Researcher: The target is a mannose-6-phosphate isomerase type II C-terminal domain-containing protein from a viral metagenome, possibly just one domain of it: MQNDQSPPKFVRPWGWYQNIYEDEHSGYKVKIIHVDVGQRLSLQSHNSRSEHWVVVKGIAEITIGKKTFVCNKDSQHYIPIKEIHRLKNVGYEELEIIETQIGSYLGEDDIVRYEDDYGRR

The starting design is a helical minibinder of 86 residues: GIQAEGEAEELIKEAKKSDLSESNRISLVFILEMIKAYARKGDRENFDQWKRILENNLEMIEERNPDLSGKAKRLVAKFYKWLRER

The predicted pose of the binder on its target:
């Protein structure tokens, strides 16, 4: 058995994420994203990937393009390549999202930030 | 004022027992609570933001429950008018 270690957590000011599956040649990556109460990710876009979000826990305020809406457990959302988006935890507990990334380049440096609570570039 | 706030409370109860999916019920109730709170405070900026959020969420549920969607729109219009008259 014994010691199946969980994937490493990548700590961020708003919470943390884990890479559950990634393969250089597959063209997709799966992450679990955890957002602390009251926190949000940057308003962002990606040039080389689309994203599919499934909310598994908590209540999210989701921005996609010019629309902002509230959703929670069992909702799913498609974010096209280059589409502006943001995830915010507006609930009372940790927000948990499964994110599938699909694209030609899936590096963490493929990000354009438009608004960031933490001053990151 | 008070009459619209009571209508909000009744609509929230109706949403909780509606035929919407559990996810849409929770989202709608959450949004209506935020709208009620900001209307009570007289906070026009945040009220307007949450009004837009409501409109986006209602687009997703209107076919399933047009009556509930219509009631939500009318309630928000009452709060909007009241806020302009304060």

How does it sit on the target?

Modeller: The prediction cannot place it with any certainty. All structures and outcomes here are computed, and none reflects a measured affinity. Each mutant is compared with the template, the best design so far, and replaces it only by improving on it.

Researcher: Is there any predicted binding penalty from glutamine 49 to lysine with valine 76 to isoleucine?

Modeller: None; it's a predicted bonus, and this mutant becomes the template. The binder now settles into place, with Lys49 on helix 3 forming a salt bridge to target Glu61, despite the like charge of target Lys88 nearby. Ile76 on helix 4 makes no lasting contact. The bridge is a plausible cause, but the mutations come together.

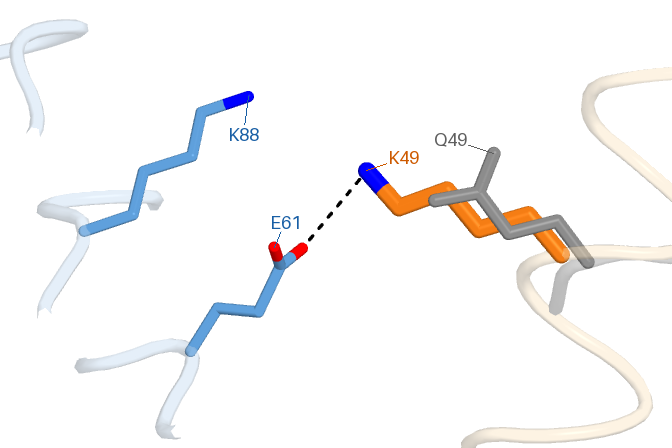
Glutamine 49 to lysine near target Glu61 and Lys88, with the old side chain gray, the new one orange and target residues blue. Each close-up shows one of several predicted models, with close polar atoms joined by dashes; the text goes by what most predictions agree on, which may be fewer bonds.

Researcher: Do isoleucine 53 to lysine and asparagine 56 to tryptophan compromise modelled binding?

Modeller: Yes, the model has them compromising it severely. In the template's helix 3, Ile53 rests against target Thr68, Phe69 and Val70, while Asn56 touches target Lys67, Thr68 and Phe69 and hydrogen-bonds to the Thr68 backbone. The mutant has no reliable placement. Charge at a nonpolar contact or bulk at a small polar one could be responsible.

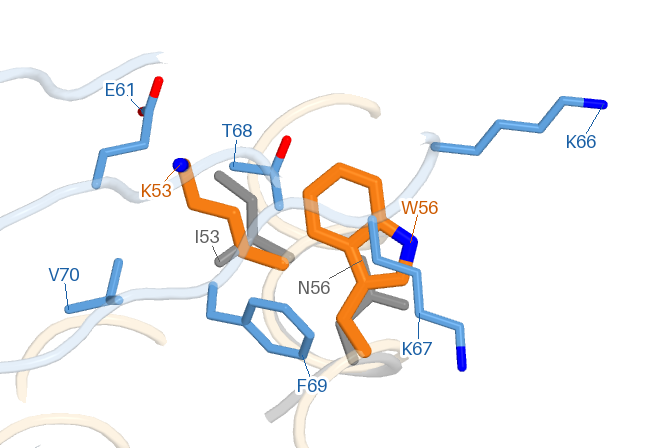
Isoleucine 53 to lysine and asparagine 56 to tryptophan, overlaid on the template's pose beside target Lys67 to Val70.

Researcher: Could lysine 49 to methionine weaken the predicted interaction?

Modeller: Yes, it is expected to weaken it, and the pose becomes uncertain again. Methionine is similarly long but uncharged, so it cannot form the salt bridge to target Glu61. That suggests the attraction outweighs any repulsion from target Lys88.

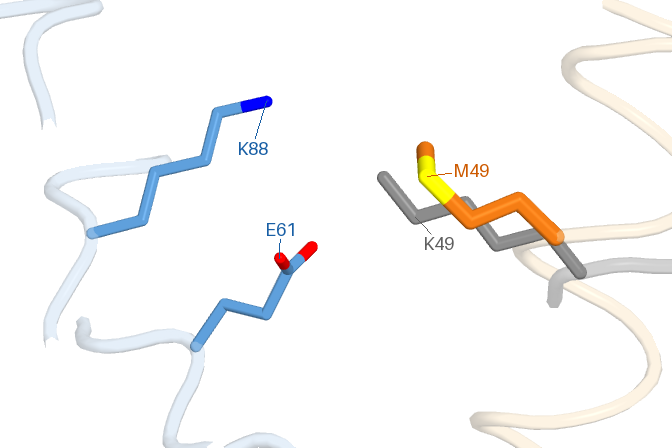
Lysine 49 to methionine near target Glu61 and Lys88.

Researcher: If tryptophan 50 to glutamate were adopted, would it be worth keeping?

Modeller: No, predicted binding declines sharply, with no settled pose. Trp50 on helix 3 lies against target Val70. Glutamate replaces a broad nonpolar ring with a charge, which probably suits that valine poorly and may also unsettle the binder's own packing.

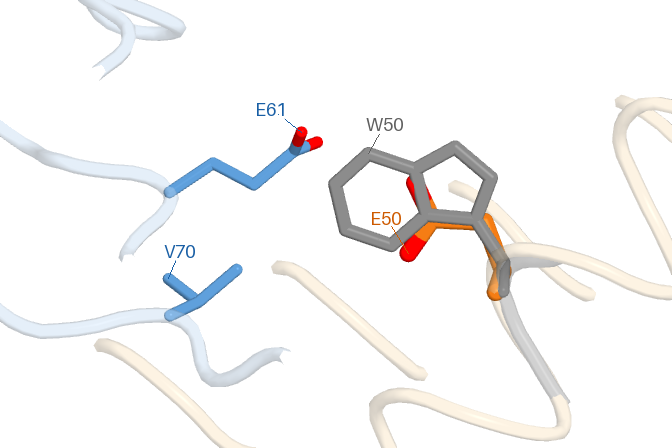
Tryptophan 50 to glutamate, overlaid on the template's pose near target Glu61 and Val70.

Researcher: Could phenylalanine 30 to tyrosine with glutamate 59 to tryptophan boost computed binding?

Modeller: No, they are predicted to reduce it greatly, and the docking becomes unreliable. Phe30 on helix 2 nestles against target Ile59, Val90 and Tyr92, and the binder's Glu59 on helix 3 forms a salt bridge with target Lys67. This mutant adds a hydroxyl at a largely hydrophobic patch and removes the bridging charge; either might matter.

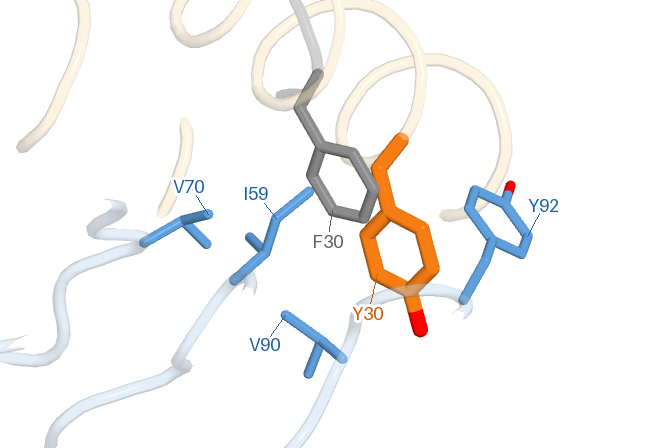
Phenylalanine 30 to tyrosine beside target Ile59, Val70, Val90 and Tyr92.

Researcher: Is the modelled interaction reinforced by asparagine 57 to valine?

Modeller: No, it is expected to be badly undermined, leaving the binder's position unresolved. Asn57 on helix 3 touches target Phe69 and hydrogen-bonds to the backbone of target Val70. Valine's side chain cannot make that bond, and its branched shape may fit less well.

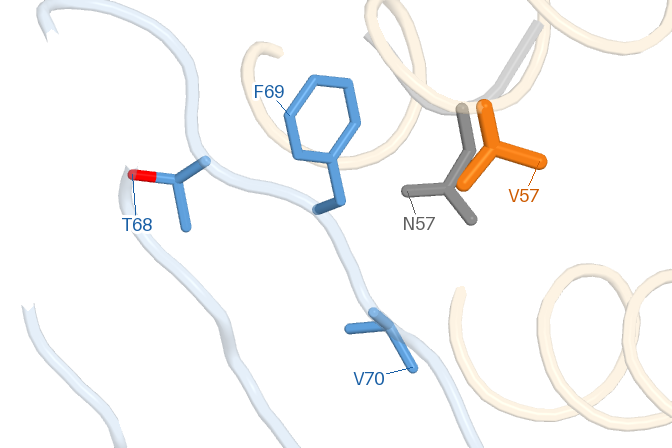
Asparagine 57 to valine, overlaid on the template's pose beside target Thr68, Phe69 and Val70.

Researcher: Any predicted penalty from asparagine 56 to phenylalanine with asparagine 57 to aspartate?

Modeller: Yes, a large predicted penalty, and no dependable pose. Both asparagines hydrogen-bond to the backbone of a target strand, at Thr68 and Val70. Phenylalanine has no polar group to offer, and aspartate keeps asparagine's shape but lacks its hydrogen-bond donor. Their separate effects are unknown.

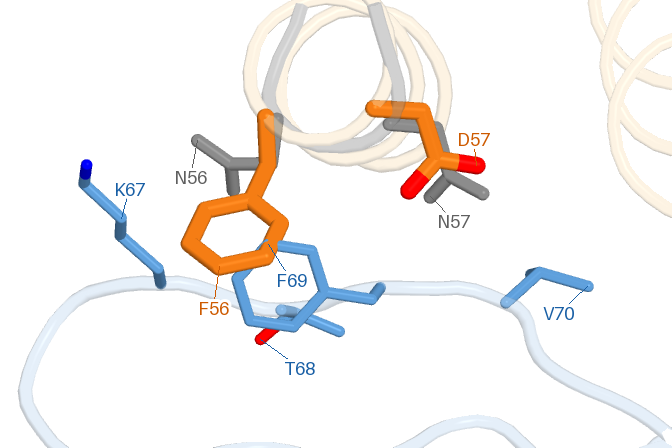
Asparagine 56 to phenylalanine and asparagine 57 to aspartate, overlaid on the template's pose along target Lys67 to Val70.

Researcher: Do phenylalanine 30 to tyrosine and asparagine 56 to arginine compromise computed binding?

Modeller: Yes, heavily, by prediction, and the placement is lost. The hydroxyl is again introduced near target Ile59 and Val90, while a long, positive arginine replaces the asparagine touching target Lys67. Both changes could be unfavorable, so tyrosine still cannot be judged alone.

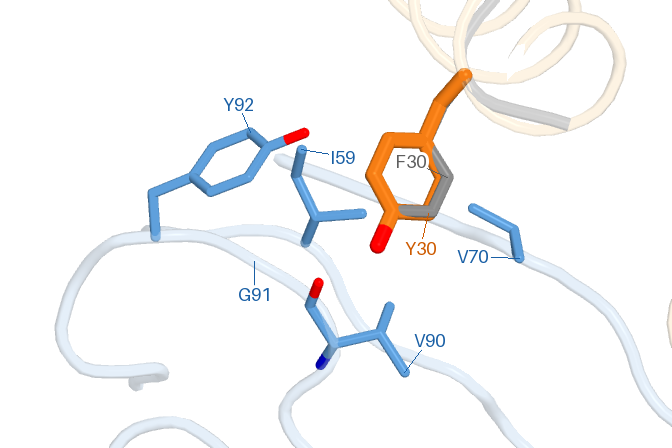
Phenylalanine 30 to tyrosine, overlaid on the template's pose near target Ile59, Val70, Val90 and Tyr92.

Researcher: Could serine 23 to asparagine with phenylalanine 30 to isoleucine weaken the predicted interaction?

Modeller: Yes, they are expected to weaken it greatly, and no clear pose emerges. Ser23 on helix 2 hydrogen-bonds to Asn72 in a target loop, through backbone and side chain. A longer side chain may upset that geometry, while isoleucine may not cover the patch that Phe30's ring does.

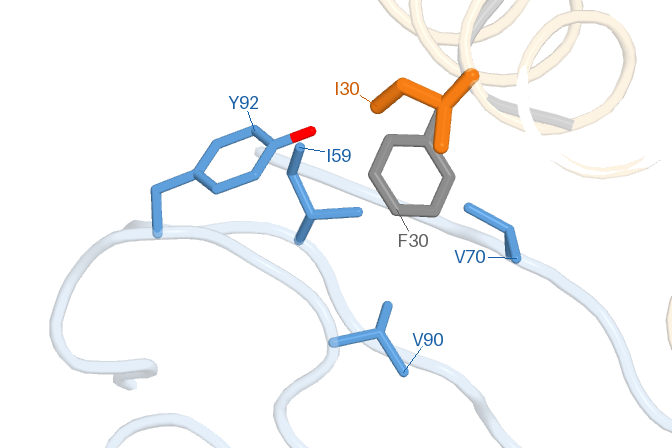
Phenylalanine 30 to isoleucine, overlaid on the template's pose near target Ile59, Val70, Val90 and Tyr92.

Researcher: Would serine 27 to aspartate with phenylalanine 30 to glycine be worth keeping?

Modeller: No, modelled binding falls steeply and the binder has no definite position. Ser27 on helix 2 tucks against target Val70, hydrogen-bonding to its backbone and to target Asn72. Aspartate brings size and charge to that close contact, while glycine removes Phe30's side chain and tends to destabilize helices. Either could explain it.

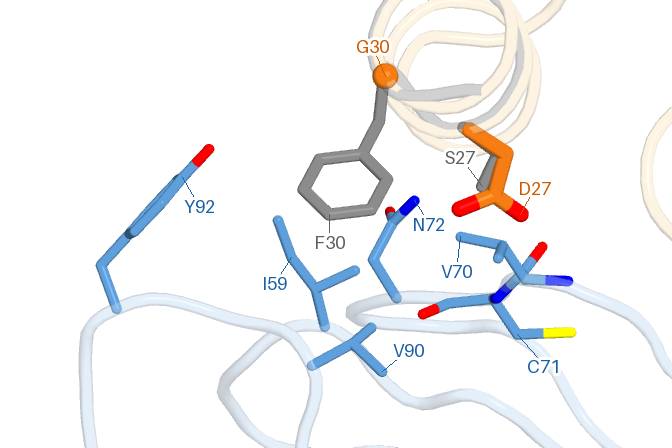
Serine 27 to aspartate and phenylalanine 30 to glycine, overlaid on the template's pose near target Ile59, Val70, Asn72 and Val90.

Researcher: Could asparagine 57 to histidine boost predicted binding?

Modeller: No, it is expected to reduce it drastically, with the pose left in doubt. Histidine can hydrogen-bond, but its ring may fit less comfortably than asparagine's amide between target Phe69 and the Val70 backbone.

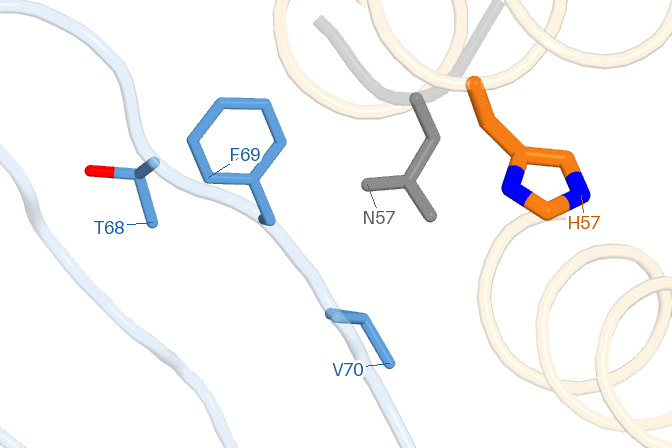
Asparagine 57 to histidine beside target Thr68, Phe69 and Val70.

Researcher: Is the computed interaction reinforced by glutamate 55 to lysine?

Modeller: Yes, it is predicted to be reinforced, and Lys55 joins the template. Neither residue at this helix 3 position keeps in touch with the target, so the contacts don't explain the gain. The charge reversal may act indirectly.

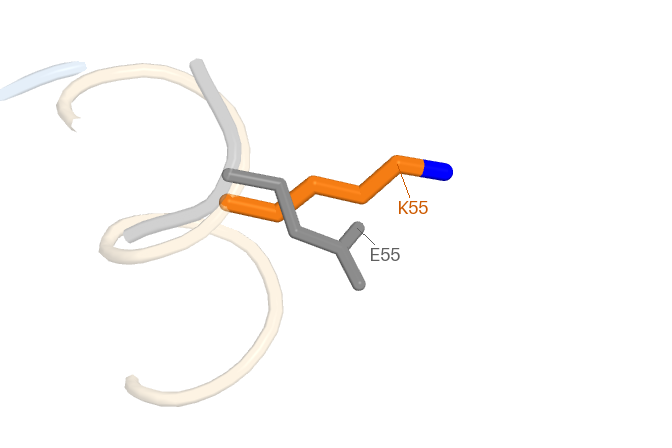
Glutamate 55 to lysine, with no target residue near enough to draw.

Researcher: Any predicted penalty from phenylalanine 30 to glutamate with glutamate 59 to proline?

Modeller: Yes, the computed penalty is severe, and the binder cannot be placed reliably. A charge replaces the ring facing target Ile59, Val90 and Tyr92. Proline removes the salt bridge to target Lys67 and may distort helix 3, so there are several possible causes.

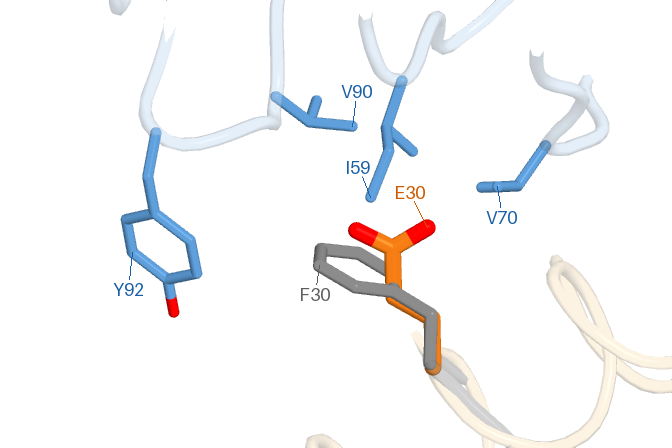
Phenylalanine 30 to glutamate, overlaid on the template's pose near target Ile59, Val70, Val90 and Tyr92.

Researcher: Does isoleucine 53 to tyrosine compromise modelled binding?

Modeller: Yes, it is predicted to compromise it badly, leaving no trustworthy pose. In this template Ile53 fits against target Glu61, Thr68 and Phe69. Since this is a lone mutation, it suggests that the spot prefers isoleucine's compact, nonpolar shape.

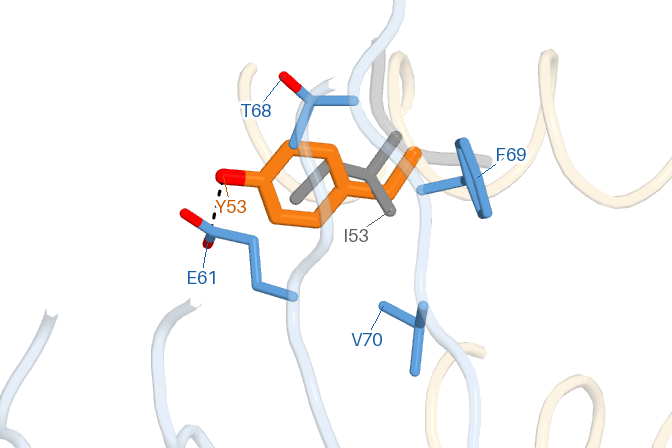
Isoleucine 53 to tyrosine beside target Glu61, Thr68, Phe69 and Val70.

Researcher: With Lys55 now in the template, could asparagine 57 to histidine weaken the predicted interaction?

Modeller: Yes, it is expected to weaken it, though less than before, and the pose holds. His57 keeps the hydrogen bond to the target's Val70 backbone but loses contact with target Phe69. Binder Ile53 also leaves that ring, and binder Ile26 leaves target Asn72. In exchange, binder Phe30 reaches target Val70, binder Asn56 meets target Phe69, and binder Arg64 hydrogen-bonds to the target's Gln76 backbone. Keeping the bond at 57 is apparently insufficient without the fit.

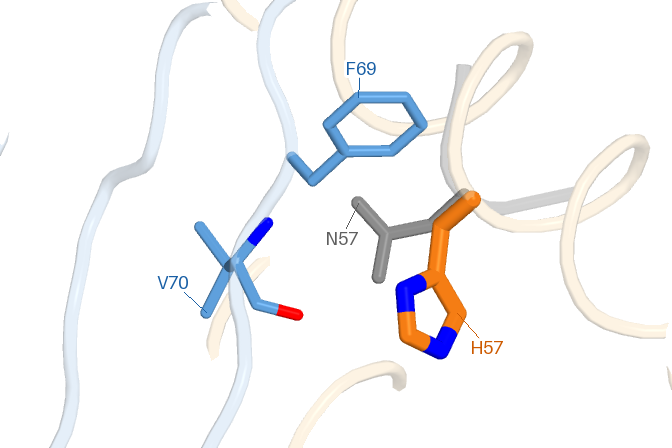
Asparagine 57 to histidine beside target Phe69 and Val70.

Researcher: Would phenylalanine 30 to isoleucine with isoleucine 53 to methionine be worth keeping?

Modeller: No, computed binding drops a long way and the pose is unresolved. Both positions stay hydrophobic, but Phe30's flat ring near target Val90 becomes branched, and Ile53's branched chain near target Phe69 becomes long and flexible. Shape probably matters at one or both.

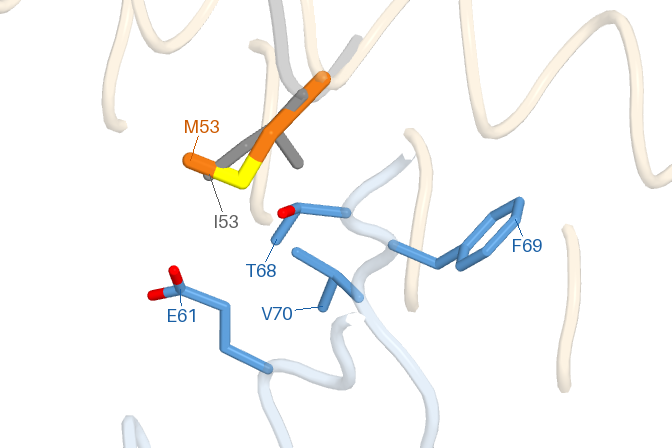
Isoleucine 53 to methionine beside target Glu61, Thr68, Phe69 and Val70.

Researcher: Could alanine 37 to arginine boost predicted binding?

Modeller: Yes, it is expected to boost it greatly, and Arg37 enters the template. Neither side chain at this helix 2 position holds a target contact. Elsewhere, binder Phe30 gains target Val70, binder Asn56 gains target Phe69, and binder Arg64 bonds to the target's Gln76 backbone. The His57 mutant gains those too, albeit with losses, so they may not be the whole explanation.

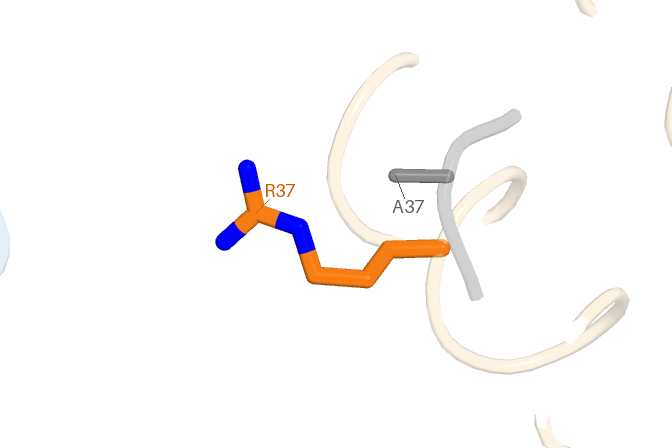
Alanine 37 to arginine, with no target residue close enough to show.

Researcher: Is the modelled interaction reinforced by asparagine 56 to aspartate with phenylalanine 79 to leucine?

Modeller: Yes, it is predicted to be reinforced, and both mutations are kept. Like asparagine, Asp56 touches target Lys67 and Phe69 and hydrogen-bonds to the target's Thr68 backbone. Its negative charge may suit the lysine, although no salt bridge appears. Position 79 on helix 4 has no persistent target contact either way. Neither mutation can be credited alone.

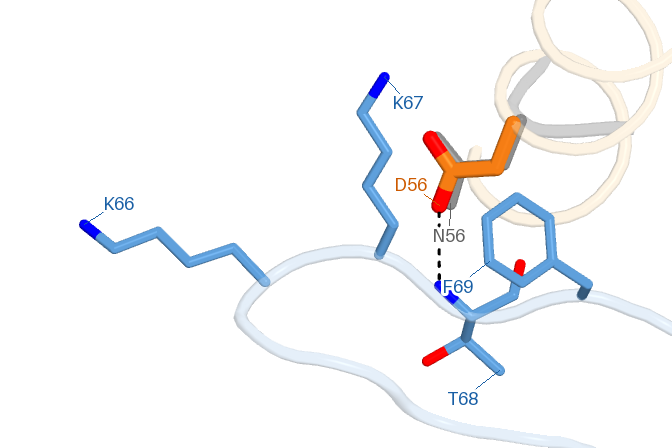
Asparagine 56 to aspartate beside target Lys66, Lys67, Thr68 and Phe69.

Researcher: Which design is best overall?

Modeller: That last mutant, carrying Arg37, Lys49, Lys55, Asp56, Ile76 and Leu79. It has a confidently modelled interface and far better predicted binding than the start: GIQAEGEAEELIKEAKKSDLSESNRISLVFILEMIKRYARKGDRENFDKWKRILKDNLEMIEERNPDLSGKAKRLIAKLYKWLRER

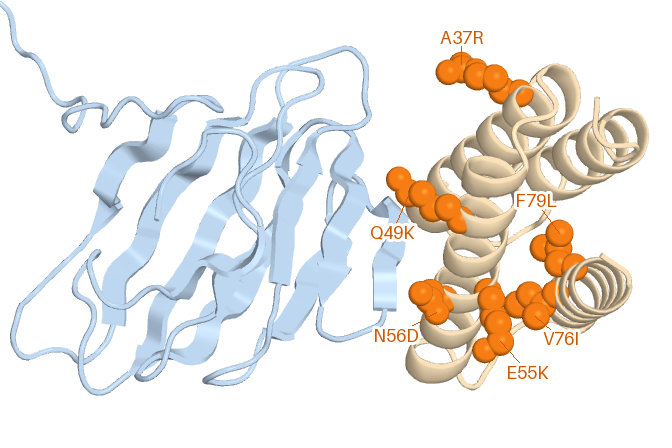
The final complex, with the target pale blue, the binder pale orange and side chains that differ from the start as orange spheres.

Researcher: So what does this target want from a binder?

Modeller: The predictions favor helices 2 and 3 lying against the target strand from Lys67 to Val70. Nonpolar binder residues cover it and its surroundings: Phe30 on target Ile59, Val70 and Val90, Ile31 and Trp50 on Val70, and Ile53 and Met60 on Phe69. Small polar side chains, Ser27, Asp56 and Asn57, sit where the binder hydrogen-bonds to the strand's backbone, while both Ser23 and Ser27 bond to target Asn72. Around these, a positive residue at binder position 49 pairs with target Glu61, a negative one at 59 pairs with target Lys67, and Arg64 reaches the target's Gln76 backbone. Arg37 and Lys55 are also favored, without direct contact.

Single mutations argue against removing the charge at 49, or putting glutamate at 50, tyrosine at 53, or valine or histidine at 57. The predictions also disfavor replacing Phe30 or enlarging position 56, though that evidence comes only from paired mutations.